# Designing a minibinder against a Chloroflexota exonuclease domain-containing protein

The target, an exonuclease domain-containing protein from Chloroflexota: MDHLDRREAIRAAKELLEARPVYLDTETTGLDASSEVVEICVLDHDGRSLINQLVRPSIPIPSDASRIHGITEVMVATEPTWDEVWPAVEQAISGRMVAVYNAEYDLMVMRQSNRKRGLIWRAPSDQFTCLMKLYARFYGEWNPARHSYRWQSLDQAARQCGIYAGQRHRAYEDTLLARSVLEHVAAQGD

The starting binder: QSIVDDLKSMIRRIAFEARERGKRGGDISPAAMDLLEDFAEKFVGEDLSELDEEFAEMSEEELENLRAYLNKIESVIREELREQ

Computed backbone of the complex, before any changes:
């Protein structure tokens, strides 16, 4: 374990919190070229919900996806479509640092959902911070074969931080938990 | 060509499972996480249309080796899911 890397991760967490970030998580139909967002949560820096919204996709929700997150076609049948939801999301993240646990996947599906609805993606890539990579440096489990820190799942991170996670399947609960993990890291002593 | 379509389909399925495992898979085994990290280094964030060019330049043996690698990852992920 490298004490400098842990200290730098704690410093990065403190700097991120001081920037008053928003927190974001999604649930999806999948991660292929046709996949769409079916739920999005955005929390303000203080944990207040800015967006907590089911989304009606233009394609079926595969049973594999529904088994994981519990969102069914019946649940979304009368919900707004992504093009009706995105303006509020764009507003909520505008000019804000956005913290996401395992950010790359959520970015991919949101950009793809925008393309399918003819919406323009304007958010710069450096606006987003992956909490999973930050936490991996903090936790410090080195993999010498890969010359990197092992990734920790959100469930693993929560347990390692002593944070009760419960059984979670939805974006709101995952977003709250990701925020709690960041706060825990930022609270640690150098 | 059909092996290329199979490879792309497998890559997408594994990417979905890797994301879900990064959030709600409970305790994921070190062996499974190592495989998902290795996969992510190679494929996550890649434009799959750029992979078409790489696949077109690969030998049949290289493509089959890649298929075997991806099959192994899917098998490990399925085993972890069944134990949840």
């Amino acid at each position: 374990m490298d004490h400098l890397d842990r200290r730098e991760a704690i410093r990065a967490a403190k700097e991120l919190l001081e920037a008053r970030p928003v927190y974001l998580d999604t649930e999806t139909t999948g991660l292929d070229a046709s996949s769409e967002v079916v739920e999005i949560c955005v929390l303000d820096h203080d944990g207040r919900s800015l967006i907590n919204q089911l989304v009606r996709p233009s394609i079926p929700i595969p049973s594999d996806a529904s088994r994981i997150h519990g969102i069914t076609e019946v649940m979304v049948a009368t919900e707004p479509t992504w093009d009706e939801v995105w303006p509020a999301v764009e507003q909520a993240i505008s000019g804000r640092m956005v913290a996401v646990y395992n950010a790359e996947y959520d970015l991919m599906v949101m950009r793809q959902s925008n393309r399918k609805r003819g919406l323009i993606w304007r958010a710069p890539s450096d606006q987003f911070t992956c909490l999973m990579k930050l936490y991996a440096r903090f936790y410090g489990e080195w993999n010498p074969a890969r010359h990197s820190y092992r990734w920790q799942s959100l469930d693993q991170a929560a347990r390692q931080c002593g944070i009760y996670a419960g059984q979670r399947h939805r974006a709101y609960e995952d977003t709250l938990l990701a925020r709690s993990v960041l706060e825990h890291v930022a609270a640690q002593g150098d | 060509q059909s092996i290329v379509d199979d490879l792309k389909s497998m890559i997408r399925r594994i990417a979905f499972e890797a994301r879900e495992r990064g959030k709600r898979g409970g305790d994921i085994s070190p062996a499974a996480m190592d495989l998902l990290e290795d996969f992510a280094e190679k494929f996550v964030g890649e434009d799959l249309s750029e992979l078409d060019e790489e696949f077109a330049e690969m030998s049949e043996e290289e493509l089959e080796n890649l298929r075997a690698y991806l099959n192994k990852i899917e098998s490990v992920i399925r085993e972890e899911l069944r134990e949840q």

All structures and outcomes here were computed rather than measured, by comparing predicted interfaces.

## 1. G22M

The first mutant carried G22M in the binder's first helix, where glycine made a backbone hydrogen bond with target L154. When the swap was introduced, the predicted complex was far tighter. Methionine kept that bond and settled against target M132, W151 and S153, probably filling a largely hydrophobic space that glycine left empty. This mutant became the parent sequence.

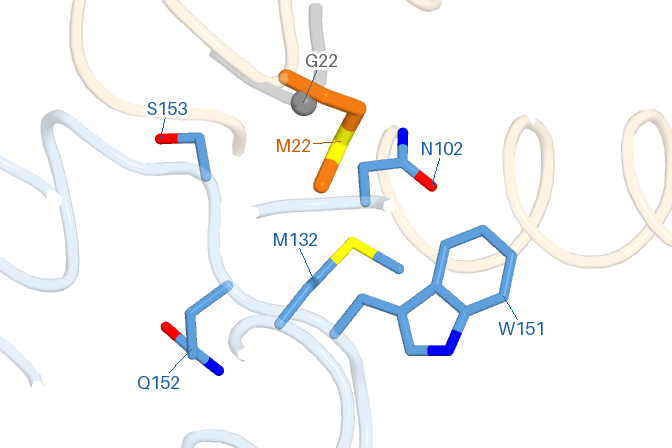
G22M near target M132, W151 and S153, with the old side chain in gray, the new one in orange and target residues in blue. These views use one predicted model apiece and draw its polar contacts as dashes; a bond that most other predictions lack is treated as absent in the text.

## 2. M33F

In the second helix, M33 lay against target R150, W151 and Q152. M33F weakened predicted binding and was dropped. The ring still met R150 and W151 but missed Q152, and binder M22 lost touch with target S153. Flexible methionine may have fitted this parent's surroundings more easily.

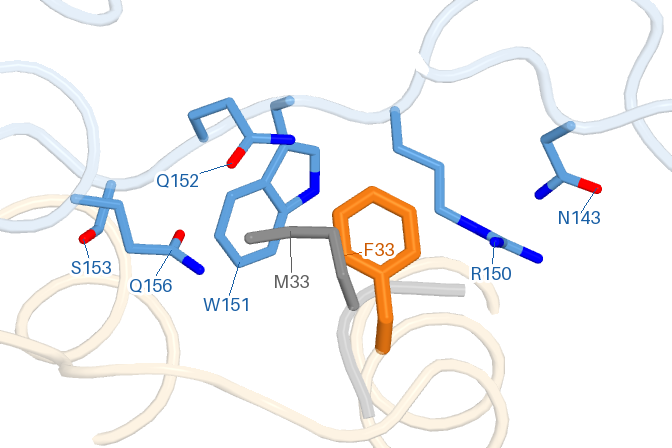
M33F beside target R150, W151 and Q152.

## 3. R19M and A40L

Binder R19 formed a salt bridge with target D106, hydrogen-bonded to T26 and touched L31 and Y105. Binder A40 rested on target W151. With R19M and A40L, the modelled complex seemed just as tightly bound, so the parent sequence stayed.

M19 retained only the L31 and Y105 contacts, and L40 still met W151. New backbone bonds from binder G45 and E46 to target L31 and A33 may have offset the lost polar contacts.

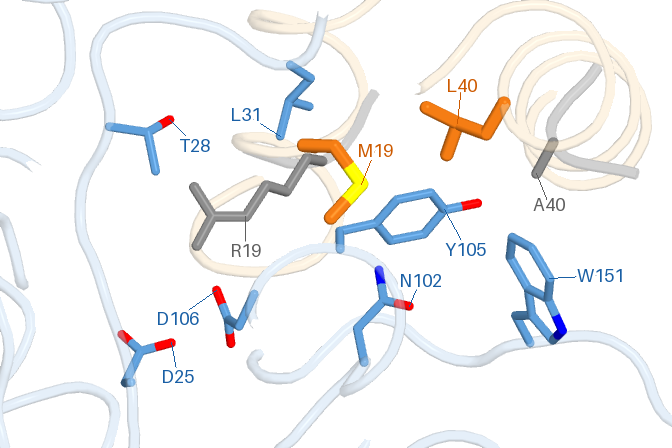
R19M and A40L, with target L31, Y105, D106 and W151.

## 4. A18F, E20V and E37Q

Binder A18 had no steady contact, while E20 touched target I68 near the like-charged E27. Binder E37 paired with target R146 and met both the side chain and backbone of W151. For A18F, E20V and E37Q together, the binding prediction improved, and all three entered the parent sequence.

F18 reached target N102 and W151, and V20 kept I68 without the charge repulsion. Q37 gave up the salt bridge but hydrogen-bonded to the backbones of Y149 and W151. Any of these could have contributed.

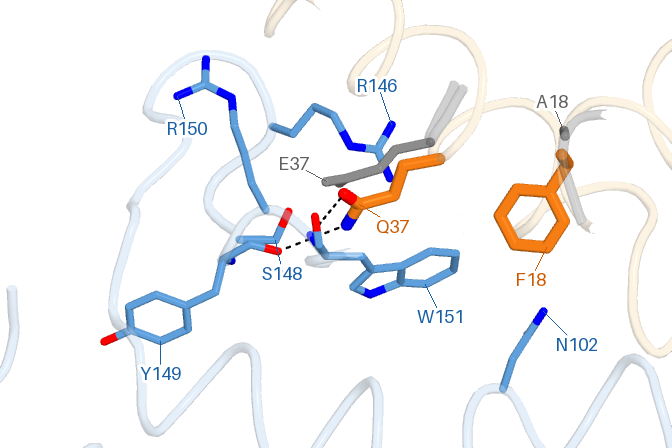
E37Q and A18F around target N102, R146, Y149 and W151.

## 5. R19W, K23H and R24N

These swaps replaced three basic binder residues. R19 formed salt bridges with target D25 and D106, K23 with D25, E27 and D174, and R24 with E27 and D174. When all three swaps were introduced, the computed complex was weaker, and they were discarded.

W19 spread over target L31, A65, I68, H69 and Y105, but H23 made only glancing contacts and N24 just leaned on I68. Removing so much positive charge from an acidic site likely cost more than the tryptophan returned.

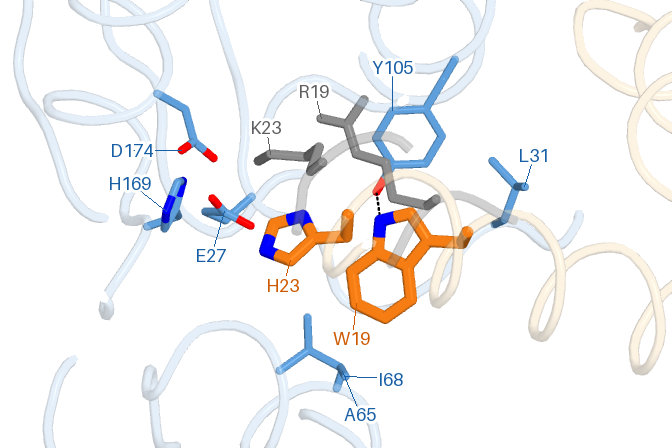
K23H and R19W among target E27, L31, I68, Y105 and D174.

## 6. G25D and A40G

Binder G25, in the loop after the first helix, only grazed target S153 and D155, and A40 sat against W151. G25D with A40G strengthened predicted binding, and both joined the parent sequence.

The new aspartate hydrogen-bonded to target S153, touched Q156 and formed a salt bridge with R159, while G40 largely let go of W151. The aspartate's polar contacts are the likelier explanation, though neither swap was tried alone.

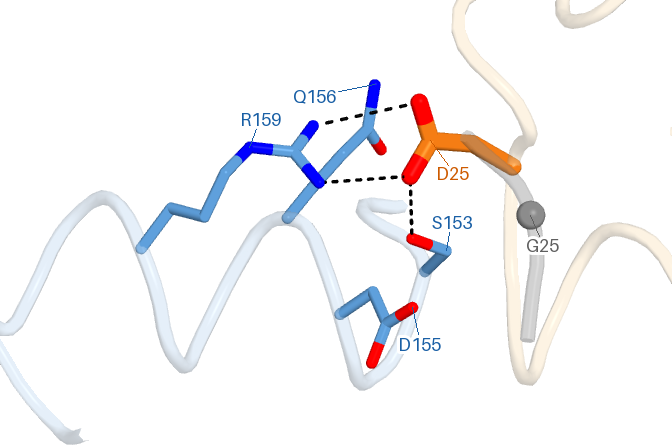
G25D beside target S153, Q156 and R159.

## 7. Q37R, D38E and F43M

Binder Q37 bonded to the backbones of target Y149 and W151, D38 paired with R146, and F43 brushed M108. With Q37R, D38E and F43M, the modelled complex seemed more loosely bound, and the parent sequence was kept.

R37 gained a hydrogen bond to target Q156, but lost Y149 and brought positive charge close to R150. Neither E38 nor M43 held a steady contact. Repulsion and the missing salt bridge plausibly both hurt.

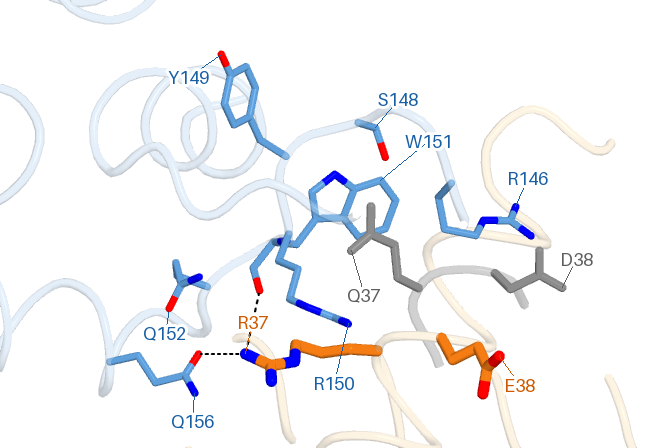
Q37R and D38E near target R146, Y149, R150 and Q156.

## 8. V44G

Binder V44, in the loop after the second helix, nestled against target E104, Y105 and M108. For V44G, predicted binding fell relative to the parent sequence, so valine stayed. Glycine only skimmed E104 and Y105, and binder L48 also lost M108. The valine probably both covered this patch and steadied its loop.

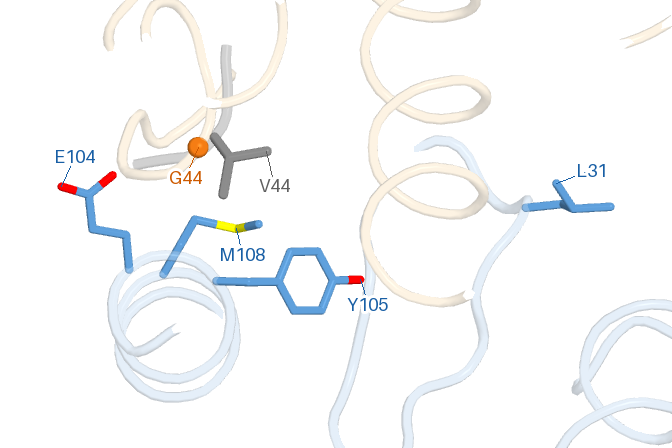
V44G facing target E104, Y105 and M108.

## 9. E41F

Binder E41 formed a salt bridge with target R146 and touched W151. When E41F was introduced, the predicted complex was weaker, and the swap was dropped. Phenylalanine lay against both residues, but ring contact apparently could not replace the charge pairing.

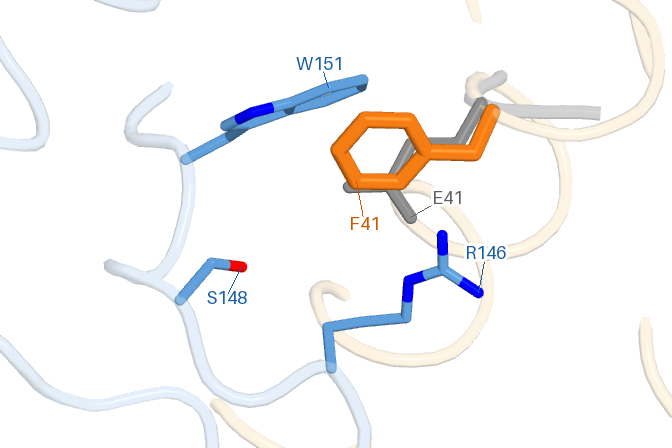
E41F next to target R146 and W151.

## 10. F16L and M33F

Binder F16 rested on target D64 and A65, while M33 by now only grazed W151, S153 and Q156. F16L with M33F left predicted binding about unchanged, and neither was kept.

L16 met target G30 and D64, and F33 touched W151. M33F may have cost less than in mutant 2 because methionine had little contact left to lose, or F16L may have compensated.

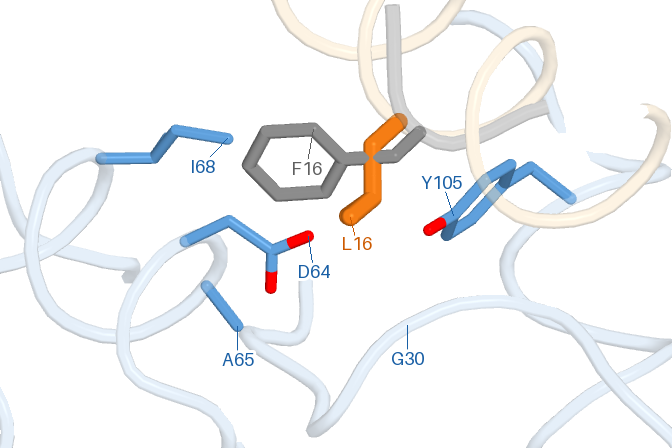
F16L near target G30, D64 and A65.

## 11. V44G and V76A

Here V44G, again removing the side chain that met target E104, Y105 and M108, came with V76A in the fourth helix, which had no steady target contact. With both, the modelled complex seemed more loosely bound, and the parent sequence stood.

A76 made no steady contact either. The losses around G44 and binder L48 repeated those of mutant 8, so V44G was probably enough to explain the result.

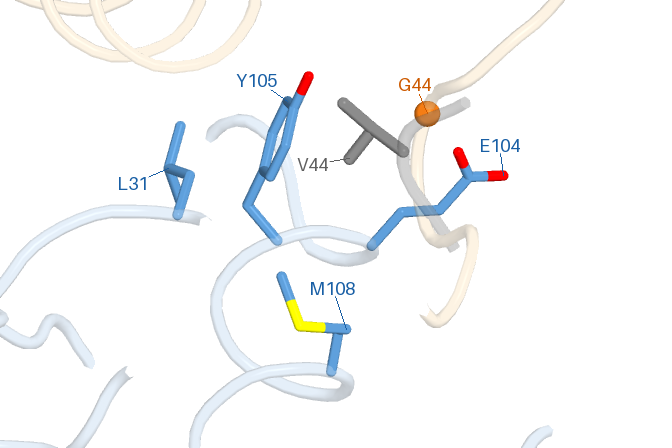
V44G with target L31, E104, Y105 and M108.

## 12. A15V, M22N and M33T

Binder A15 touched target L31, M22 lay against M132 and W151, and M33 was only lightly engaged. For A15V, M22N and M33T, the binding prediction dropped sharply, and all were discarded.

N22 kept target M132 and the L154 backbone bond but lost W151. V15 lost L31, and T33 merely brushed W151. A short polar residue in methionine's hydrophobic niche is a natural suspect, though the other swaps may have shared the blame.

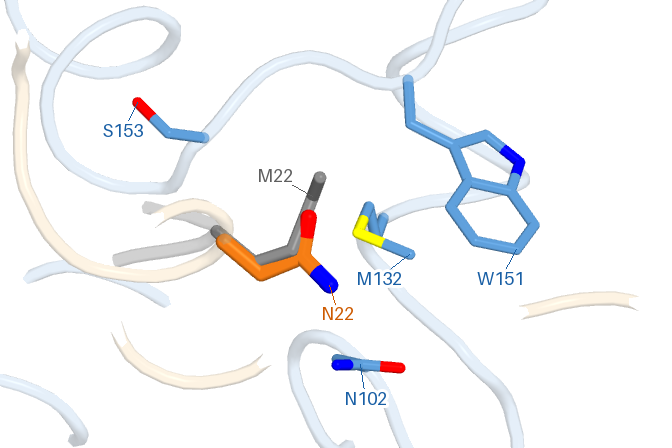
M22N between target M132, W151 and S153.

## 13. F18N, R19K and S49E

Binder F18 met target N102 and W151, R19 engaged D25, T26, Y105 and D106, and S49 had no steady partner. When F18N, R19K and S49E were introduced, the computed complex was weaker, so none was adopted.

N18 hydrogen-bonded to target N102 but left W151. K19 preserved both salt bridges without the T26 backbone bond, and E49 hardly reached R115. Losing the aromatic contact may have mattered most, but it was not isolated.

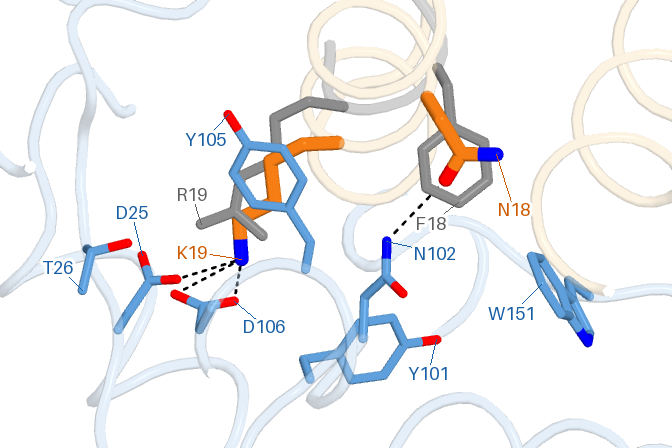
R19K and F18N among target D25, N102, D106 and W151.

## 14. R12H and K23L

Binder R12 paired with target D32, and K23 with target D25, E27 and D174. R12H with K23L left predicted binding essentially unchanged, and the parent sequence stayed.

H12 touched target D32 and A33, and L23 lay against Y101 and L154. These contacts, plus new ones from binder G26 and D27 to target R159, may have balanced the lost salt bridges. Lysine's charge was apparently replaceable with R19 and R24 still present.

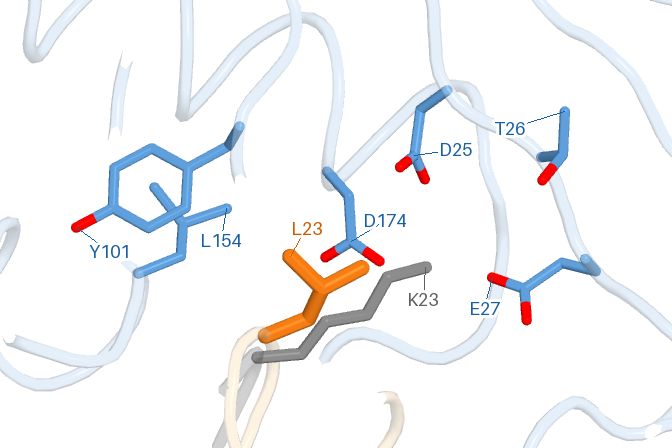
K23L with target D25, E27, Y101, L154 and D174.

## 15. D27Q and D34E

Binder D27 had no steady contact, whereas D34 hydrogen-bonded to target N143 and paired with R150. With D27Q and D34E, the modelled complex seemed much more loosely bound, and both were dropped.

Q27 found no steady partner. E34 paired with target R146 and R150 but lost N143, and binder Q37 lost Y149 and R150. The longer acid may have disturbed this network, although the contacts do not fully explain so large a drop.

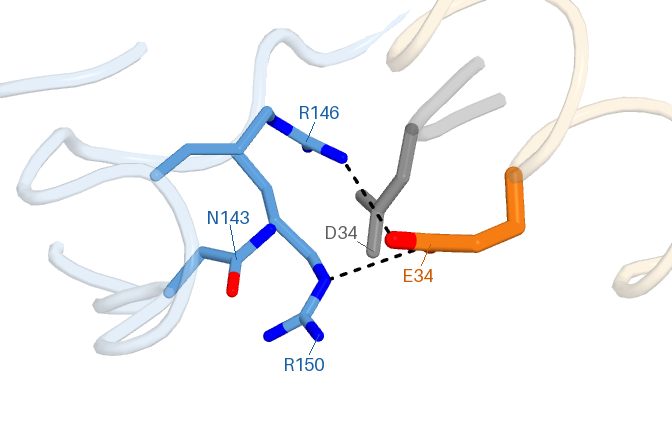
D34E near target N143, R146 and R150.

## 16. R21L, M22I and D34Y

Binder R21 grazed target S153, M22 met M132 and W151, and D34 held N143 and R150. For R21L, M22I and D34Y, predicted binding weakened relative to the parent sequence, which was retained.

L21 still only brushed target S153. I22 touched N102, M132 and S153 but missed W151, and Y34 leaned on N143 without the hydrogen bond or R150 salt bridge. Either loss could have contributed.

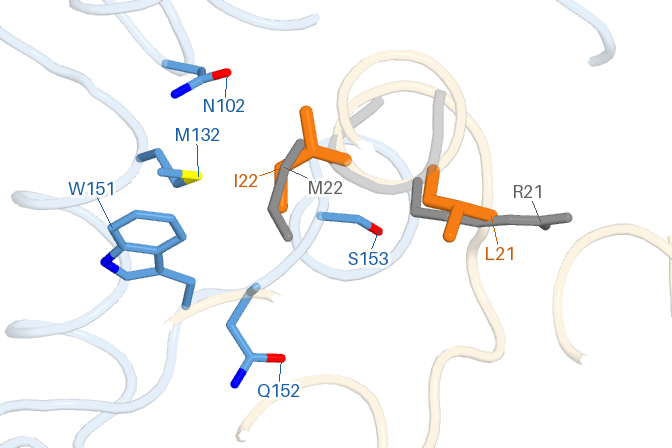
M22I and R21L near target N102, M132, W151 and S153.

## What this target wants from a binder

The best design was mutant 6, carrying A18F, E20V, G22M, G25D, E37Q and A40G. It had a confidently modelled interface and far better predicted binding than the start.

Its sequence: QSIVDDLKSMIRRIAFEFRVRMKRDGDISPAAMDLLQDFGEKFVGEDLSELDEEFAEMSEEELENLRAYLNKIESVIREELREQ

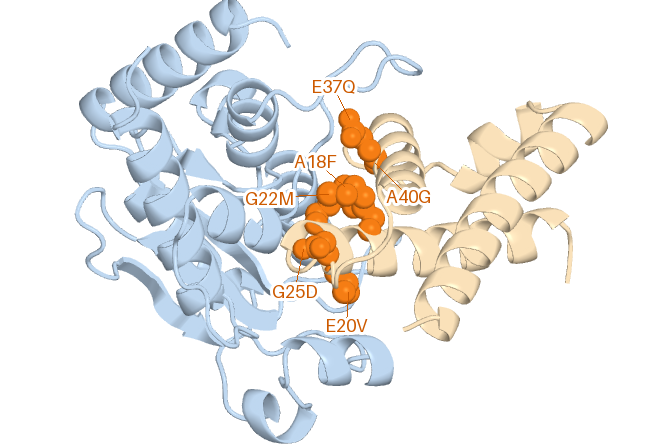
The final complex, with the target in pale blue, the binder in pale orange and changed side chains as orange spheres.

The predictions favored hydrophobic contact around target M132 and W151. Methionine at binder position 22 had the clearest support, and phenylalanine at 18 likely helped. Mutants with asparagine at either position, or isoleucine at 22, fared worse, though all carried other swaps. A second patch, target E104, Y105 and M108, favored valine over glycine at binder position 44.

Elsewhere, the predictions favored complementary charge. Binder R19, K23 and R24 served the target's acidic D25, E27, D106 and D174. Mutants replacing R19 or K23 with a hydrophobic residue held level, but the one replacing all three did not. Binder D25 suited target R159, while D34, D38 and E41 suited R150 and R146, with neutral Q37 bonding to the nearby backbone.

The models argued against trading binder E41's charge for a ring and, less directly, against lengthening D34 or D38, placing arginine at 37, or putting negative charge at 20 beside target E27.